User: The target is a DUF3892 domain-containing protein from Crossiella: MEVRITHIHLSGGETYRHIQSVRWQNADNSSEWDTDSTATMVGRLRRGWRVFVWSGWSKVEVVAVGGRYLSTETGGQLSQELLKLPRF

The starting nanobody, numbered sequentially like the target, is: DVQLVESGGGLVQPGGSLRLSCAASGFTVSDYLMGWFRQAPGKEREFIGTIGDDGDYKWYAVSEKGRFTISRDNSKNTLYLQMNSLRPEDTAVYYCARRDFFRGGGSKDYWGQGTLVTVSS

Folding the sequences together gives this model.
Amino acid sequence: MEVRITHIHLSGGETYRHIQSVRWQNADNSSEWDTDSTATMVGRLRRGWRVFVWSGWSKVEVVAVGGRYLSTETGGQLSQELLKLPRF
Amino acid sequence: DVQLVESGGGLVQPGGSLRLSCAASGFTVSDYLMGWFRQAPGKEREFIGTIGDDGDYKWYAVSEKGRFTISRDNSKNTLYLQMNSLRPEDTAVYYCARRDFFRGGGSKDYWGQGTLVTVSS
């Protein structure tokens, strides 16, 4: 399954550790979308889902940090691309 | 087939405003990642910003400092770039583009022909 996170919901702060839930859509079918908690999405990553965000003119892969938090990785380093997404 | 046509360029004085249009055909603009770029004489093509398929995602290059706004009118299948507080260094050919990402990796870009903006006294 390949999906794109389009929006984030923050709770309790403004860092990647404060992402409570995400809205995503199927990369091949934008009519297929849903909202999942961070924990659920981490579980989906563990099950082999490929999860991305757009960052400017590129896409960046979403990774699980410490098996607990969602973040992004660019060039092997953590980045802040999820925090740049629209809120819901 | 996929076609992008920019318009609205012209001569404008410093401090002025201009709205560029990108009329698309062969696809629906709200289904794709769309962006604006510019190329000044003797310079590489510069990224300005993007608007996402749902319209809520917008991303602007830091160099624009809040002077430019990307928008879309789905009923006209048209993308816009509103440019305010124009300066001589904004003189360039402006292009709109669509980017497709492929499953498994890779991308393909589609470009318009460009519209010239000249900012001069």

Reply: All structures and binding effects here, however plausible, are computed rather than measured.

User: The first step puts tryptophan in place of binder Tyr57 in CDR2, which hydrogen-bonds to the backbone of target Trp54 and Gly56 and rests against Trp54, Leu85 and Pro86. How does this alter the interaction?

Reply: The predicted interaction is essentially unaltered, so the starting design remains the parent. Tryptophan keeps the packing and adds target Ser55, but loses both hydrogen bonds. A new bond from binder Thr50 to the target's Gly56 backbone may compensate.

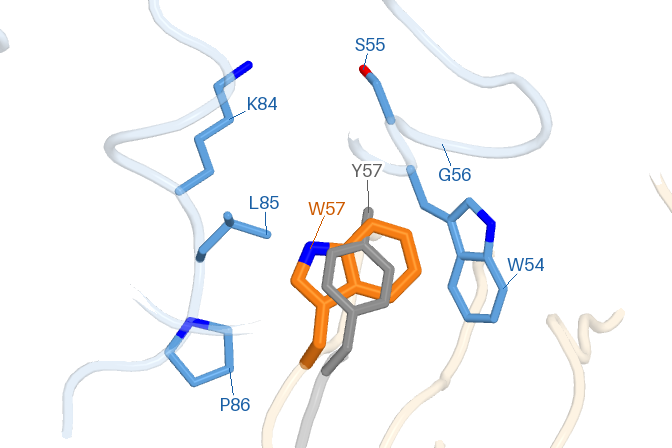
Tryptophan (orange) in place of binder Tyr57 (gray), with target residues including Trp54, Gly56 and Leu85 in blue. Only one of the repeated predictions is pictured each time, with dashes for its possible hydrogen bonds; the description keeps to bonds found in a majority of the models.

User: Could glutamate in place of that same Tyr57 weaken binding, together with tyrosine in place of CDR3's Arg98, which grazes target Trp57?

Reply: Yes, predicted binding is far weaker, and no reliable pose emerges. Trading an aromatic ring for a charge beside a hydrophobic patch is plausibly costly, though either substitution could be responsible.

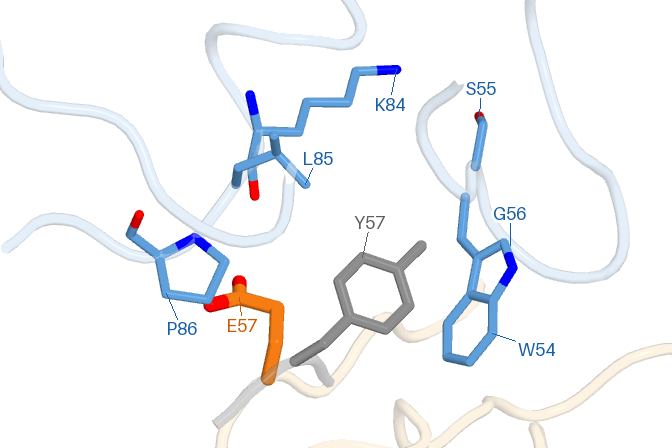
Glutamate in place of binder Tyr57, overlaid on the parent's pose near target Trp54, Leu85 and Pro86.

User: Is binding diminished with serine in place of CDR2's Asp54, which only brushes target His7?

Reply: No, it is predicted to stay about level, and the parent stands. Serine finds no lasting contact, suggesting this side chain contributes little here.

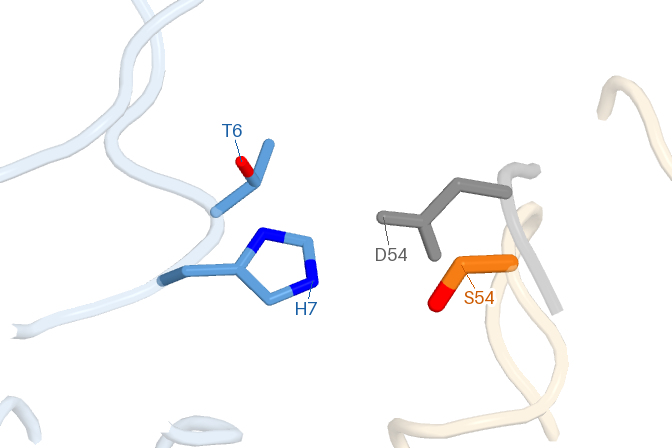
Serine in place of binder Asp54, near target Thr6 and His7.

User: Binder Asp53 forms a salt bridge with target Arg4 and touches Trp54, while binder Phe101 lies against target Trp54, Ser58 and Lys59. What happens with asparagine in place of Asp53 and tyrosine in place of Phe101?

Reply: Predicted binding goes down. Asparagine hydrogen-bonds to target Arg4 and Gln25, and tyrosine keeps the packing while bonding to the backbone of target Trp57 and Lys59. However, binder Asp56 and Tyr57 both lose target Pro86. That may outweigh the new bonds, but neither substitution can be blamed alone.

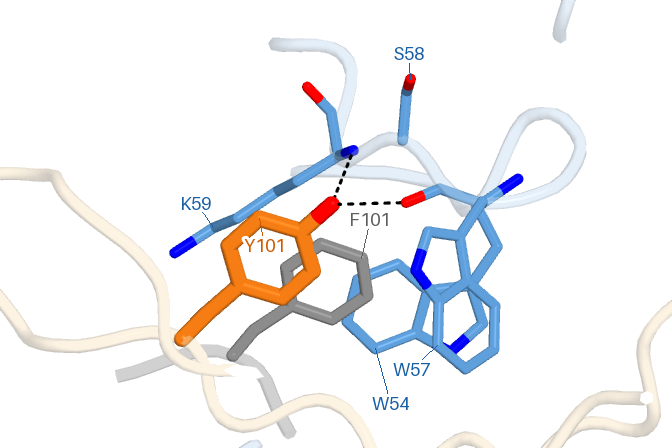
Tyrosine in place of binder Phe101, beside target Trp54, Trp57, Ser58 and Lys59.

User: CDR1's Leu33 contacts target Trp54 and Trp57, and CDR2's Thr50 contacts target Gly56 and Trp57. Does tyrosine in place of Leu33, with glutamine in place of Thr50, hurt or help?

Reply: It hurts predicted binding badly. The complex cannot be placed with confidence, so the new contacts are unknown. A bulkier ring or a long polar side chain may fit poorly against the target's tryptophans.

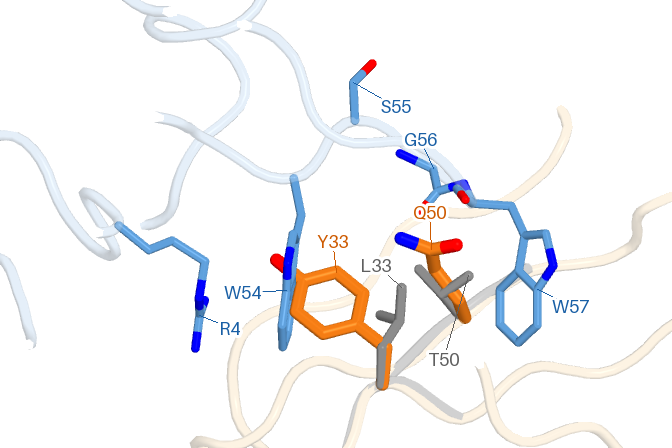
Tyrosine and glutamine in place of binder Leu33 and Thr50, overlaid on the parent's pose near target Trp54 and Trp57.

User: How does alanine in place of CDR3's Gly104, which skims target Glu2, alter the interaction?

Reply: It leaves the modelled interaction much the same and is not kept. Alanine makes no persistent contact, so its methyl group apparently adds little.

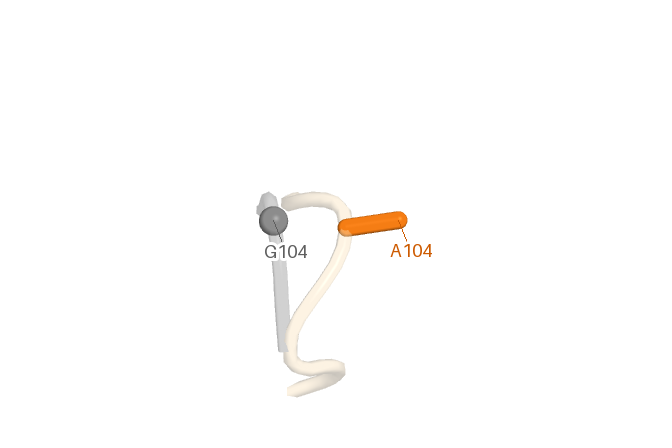
Alanine in place of binder Gly104, with no target residue close enough to show.

User: Binder Met34 in CDR1 hardly reaches target Trp57. Could aspartate in place of Met34 weaken binding, alongside asparagine in place of Asp53, the salt-bridge partner of target Arg4?

Reply: Unlikely; the pair is predicted to strengthen it, and this becomes the parent. Asn53 hydrogen-bonds to target Arg4, while Asp34 stays marginal to the interface. Binder Ser30 gains contacts with target Asp28 and Asn29, though binder Tyr57 loses its bond to target Trp54. The binder's loops may settle differently, but the contacts do not clearly explain the gain.

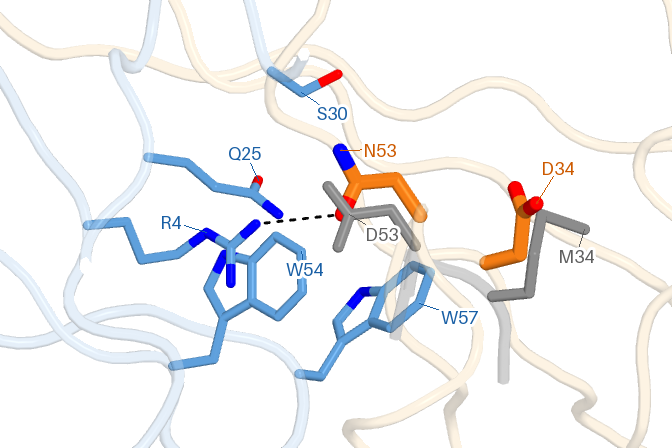
Aspartate and asparagine in place of binder Met34 and Asp53, with target Arg4, Gln25 and Trp57.

User: What happens with leucine in place of binder Thr50, which sits against target Gly56 and Trp57?

Reply: Computed binding goes up, and leucine joins the parent. It touches the same two residues, and its wholly nonpolar side chain probably suits the tryptophan ring better. Elsewhere, binder Ser30 gains hydrogen bonds to the backbone of target Asn29 and Ser30, and binder Asn53 gains one to target Gln25.

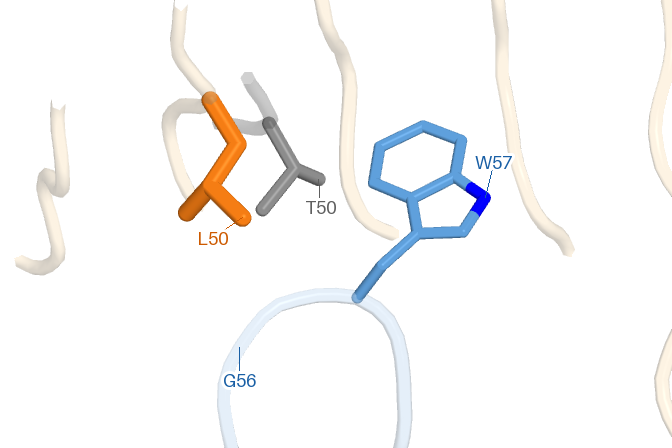
Leucine in place of binder Thr50, beside target Gly56 and Trp57.

User: Binder Tyr32 grazes target Trp54, and binder Arg99 lies against target Trp57 and hydrogen-bonds to its backbone. Does serine in place of Tyr32, with lysine in place of Arg99, hurt or help?

Reply: It hurts, by the prediction. Serine remains peripheral, and lysine keeps the packing without the hydrogen bond. Binder Ser30 and Asn53 also lose hydrogen bonds, hinting that CDR1 and its neighbours shift.

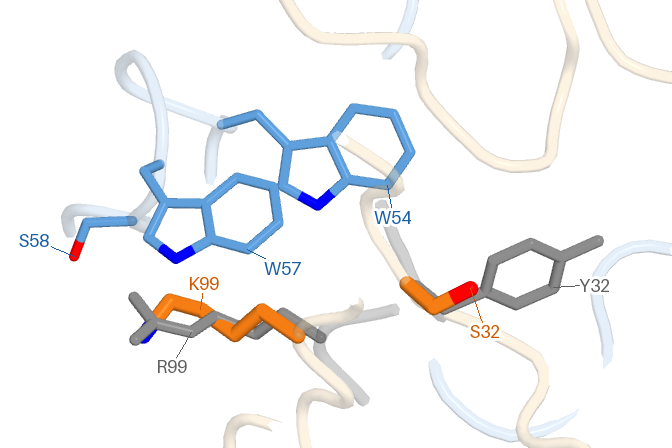
Serine and lysine in place of binder Tyr32 and Arg99, near target Trp54, Trp57 and Ser58.

User: How does lysine in place of binder Arg99 alone alter the interaction?

Reply: The expected interaction is about unaltered, so the parent keeps arginine. The backbone bond again disappears, but binder Asp109 gains a hydrogen bond to target Trp57, perhaps offsetting it. The previous decline therefore probably comes from replacing Tyr32, or from the combination.

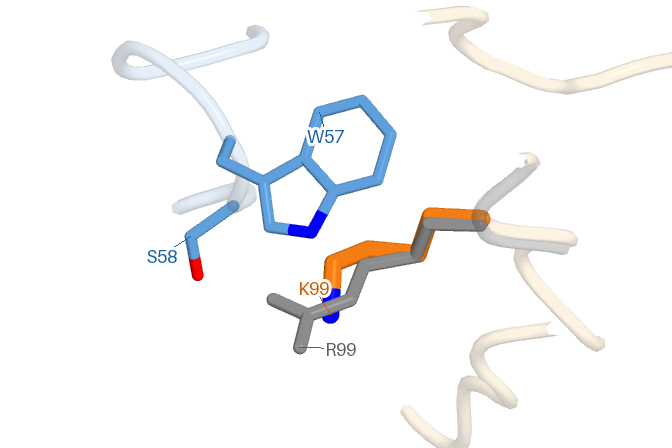
Lysine in place of binder Arg99, beside target Trp57 and Ser58.

User: CDR2's Asp56 hydrogen-bonds to target His7 and touches Pro86, while CDR3's Gly105 has no stable partner. Is binding diminished with serine in place of Asp56 and leucine in place of Gly105?

Reply: No, predicted binding is enhanced, and both substitutions carry forward. Serine largely lets go of His7 and Pro86, but leucine settles against target Phe52, and the backbones of binder Phe102 and Gly104 bond to target Lys59. The added CDR3 contacts plausibly drive the gain, although neither substitution is tested alone.

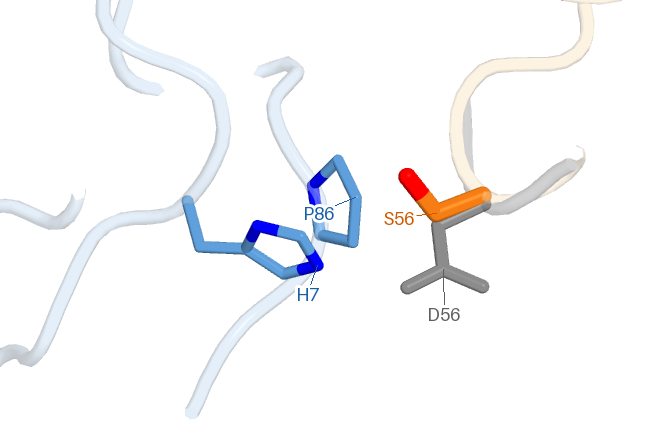
Serine in place of binder Asp56, near target His7 and Pro86.

User: Binder Asn53 now bonds to target Arg4 and Gln25 and touches Trp54, and the binder's Gly104 backbone bonds to target Glu2 and Lys59. What happens with serine in place of both Asn53 and Gly104?

Reply: Modelled binding drops sharply. Ser104 keeps the backbone bonds and adds hydrogen bonds to target Glu2 and Arg50, whereas Ser53 scarcely reaches the target. Serine may be too short to replace asparagine's amide, though losing glycine's flexibility could also matter.

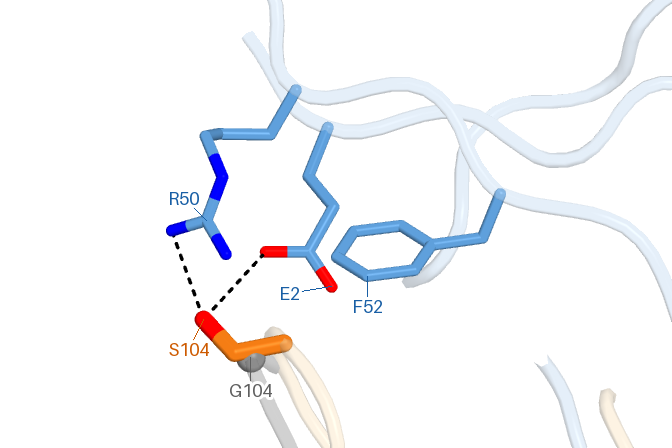
Serine in place of binder Gly104, near target Glu2, Arg50 and Phe52.

User: Binder Asp34 and Asp109 each only brush target Trp57. Does methionine in place of Asp34, with threonine in place of Asp109, hurt or help?

Reply: It is predicted to hurt greatly. Threonine contacts and hydrogen-bonds to target Trp57, while methionine stays marginal. However, binder Asp31 loses its salt bridge to target Arg4, and binder Ser30 loses a hydrogen bond, suggesting that CDR1 is less well seated.

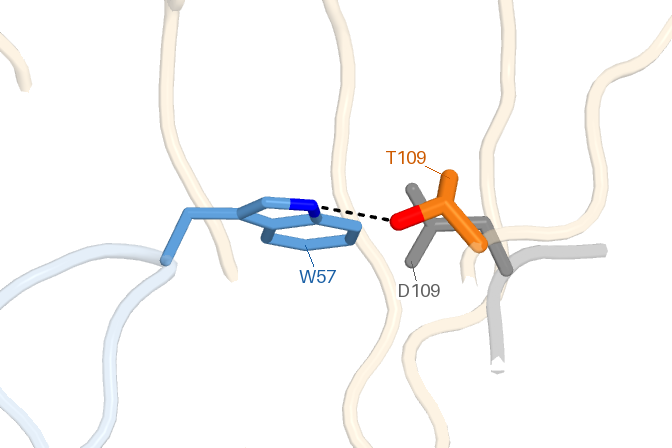
Threonine in place of binder Asp109, beside target Trp57.

User: How is the interaction altered by phenylalanine in place of binder Asp31, which pairs with target Arg4, plus tyrosine in place of the peripheral Asp34?

Reply: The computed interaction is greatly diminished. Phenylalanine spreads across target residues including Arg4, Gln25 and Trp54, and tyrosine hardly meets the target. The Asp31 salt bridge goes, as do binder Asn53's hydrogen bonds. The broader packing apparently cannot make up for those polar contacts, the loss of Asp34, or both.

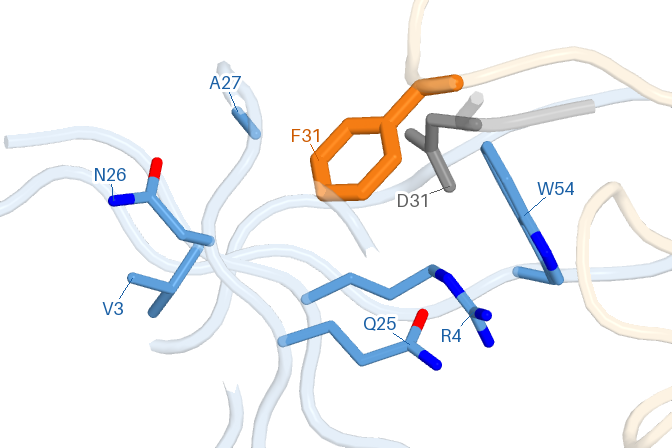
Phenylalanine in place of binder Asp31, near target Arg4, Gln25, Ala27 and Trp54.

User: Could serine in place of binder Asn53, the partner of target Arg4 and Gln25, weaken binding alongside isoleucine in place of binder Asp109, at the edge of target Trp57?

Reply: Yes, it is expected to weaken it severely. Serine again loses both hydrogen bonds, and isoleucine adds no real contact. Two large declines sharing Ser53 point toward that substitution, without isolating it.

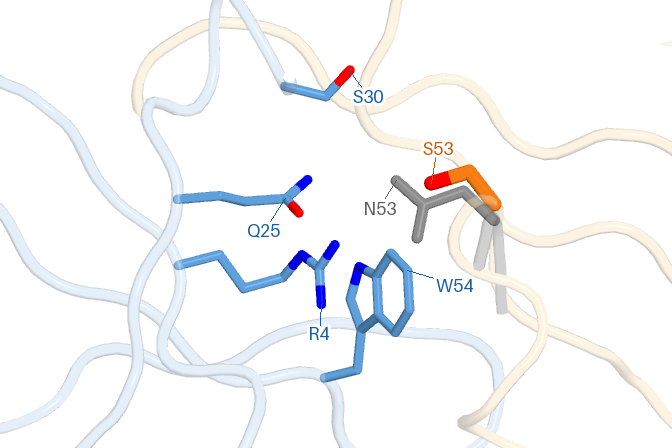
Serine in place of binder Asn53, near target Arg4, Gln25 and Trp54.

User: Is binding diminished with just methionine in place of binder Asp34, which grazes target Trp57?

Reply: Yes, predicted binding is greatly diminished. Methionine is equally marginal, yet binder Asp31 loses its salt bridge to target Arg4, and binder Ser30 and Asn53 lose hydrogen bonds to target Ser30 and Gln25, respectively. This isolates Asp34 as important, probably because it positions neighbouring loop residues.

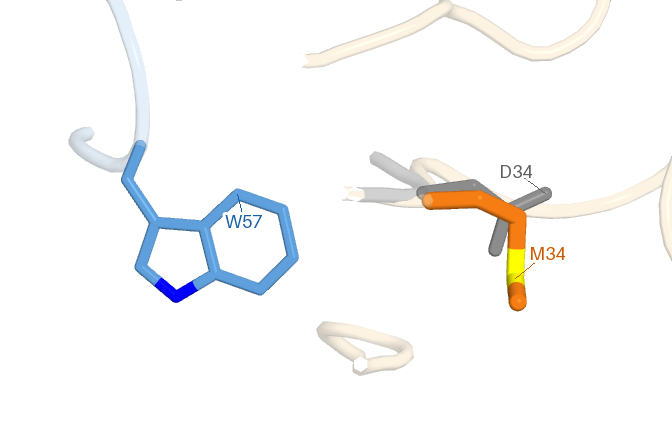
Methionine in place of binder Asp34, near target Trp57.

User: Which design comes out best, and what does this target want?

Reply: The best carries Asp34, Leu50, Asn53, Ser56 and Leu105. It has a confidently modelled interface and is predicted to bind far better than the start: DVQLVESGGGLVQPGGSLRLSCAASGFTVSDYLDGWFRQAPGKEREFIGLIGNDGSYKWYAVSEKGRFTISRDNSKNTLYLQMNSLRPEDTAVYYCARRDFFRGLGSKDYWGQGTLVTVSS

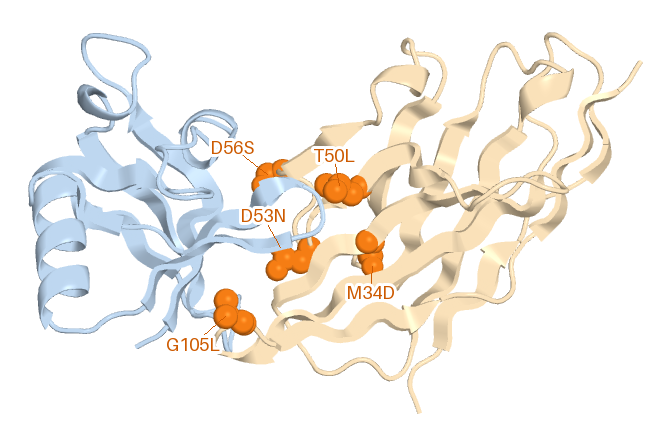
The final complex, with the target pale blue, the binder pale orange and side chains that differ from the start as orange spheres.

The predictions favor hydrophobic and aromatic side chains around target Trp54 and Trp57, supplied by binder Leu33, Phe37, Leu50, Tyr57 and Phe101, with Leu105 extending the packing to target Phe52. Tryptophan at binder position 57 and lysine at 99 appear tolerated.

Around target Arg4 and Gln25, they favor polar partners with enough reach: binder Asp31 for a salt bridge and Asn53 for hydrogen bonds. They also favor aspartate at binder position 34, despite its minimal contact.

They argue against methionine at 34 and, less certainly because these substitutions come paired, serine at 32 or 53, glutamate at 57, glutamine at 50, and aromatic rings at 31, 33 or 34. Extra contacts in one place often fail to improve predicted binding when the polar network of CDR1 and CDR2 loosens.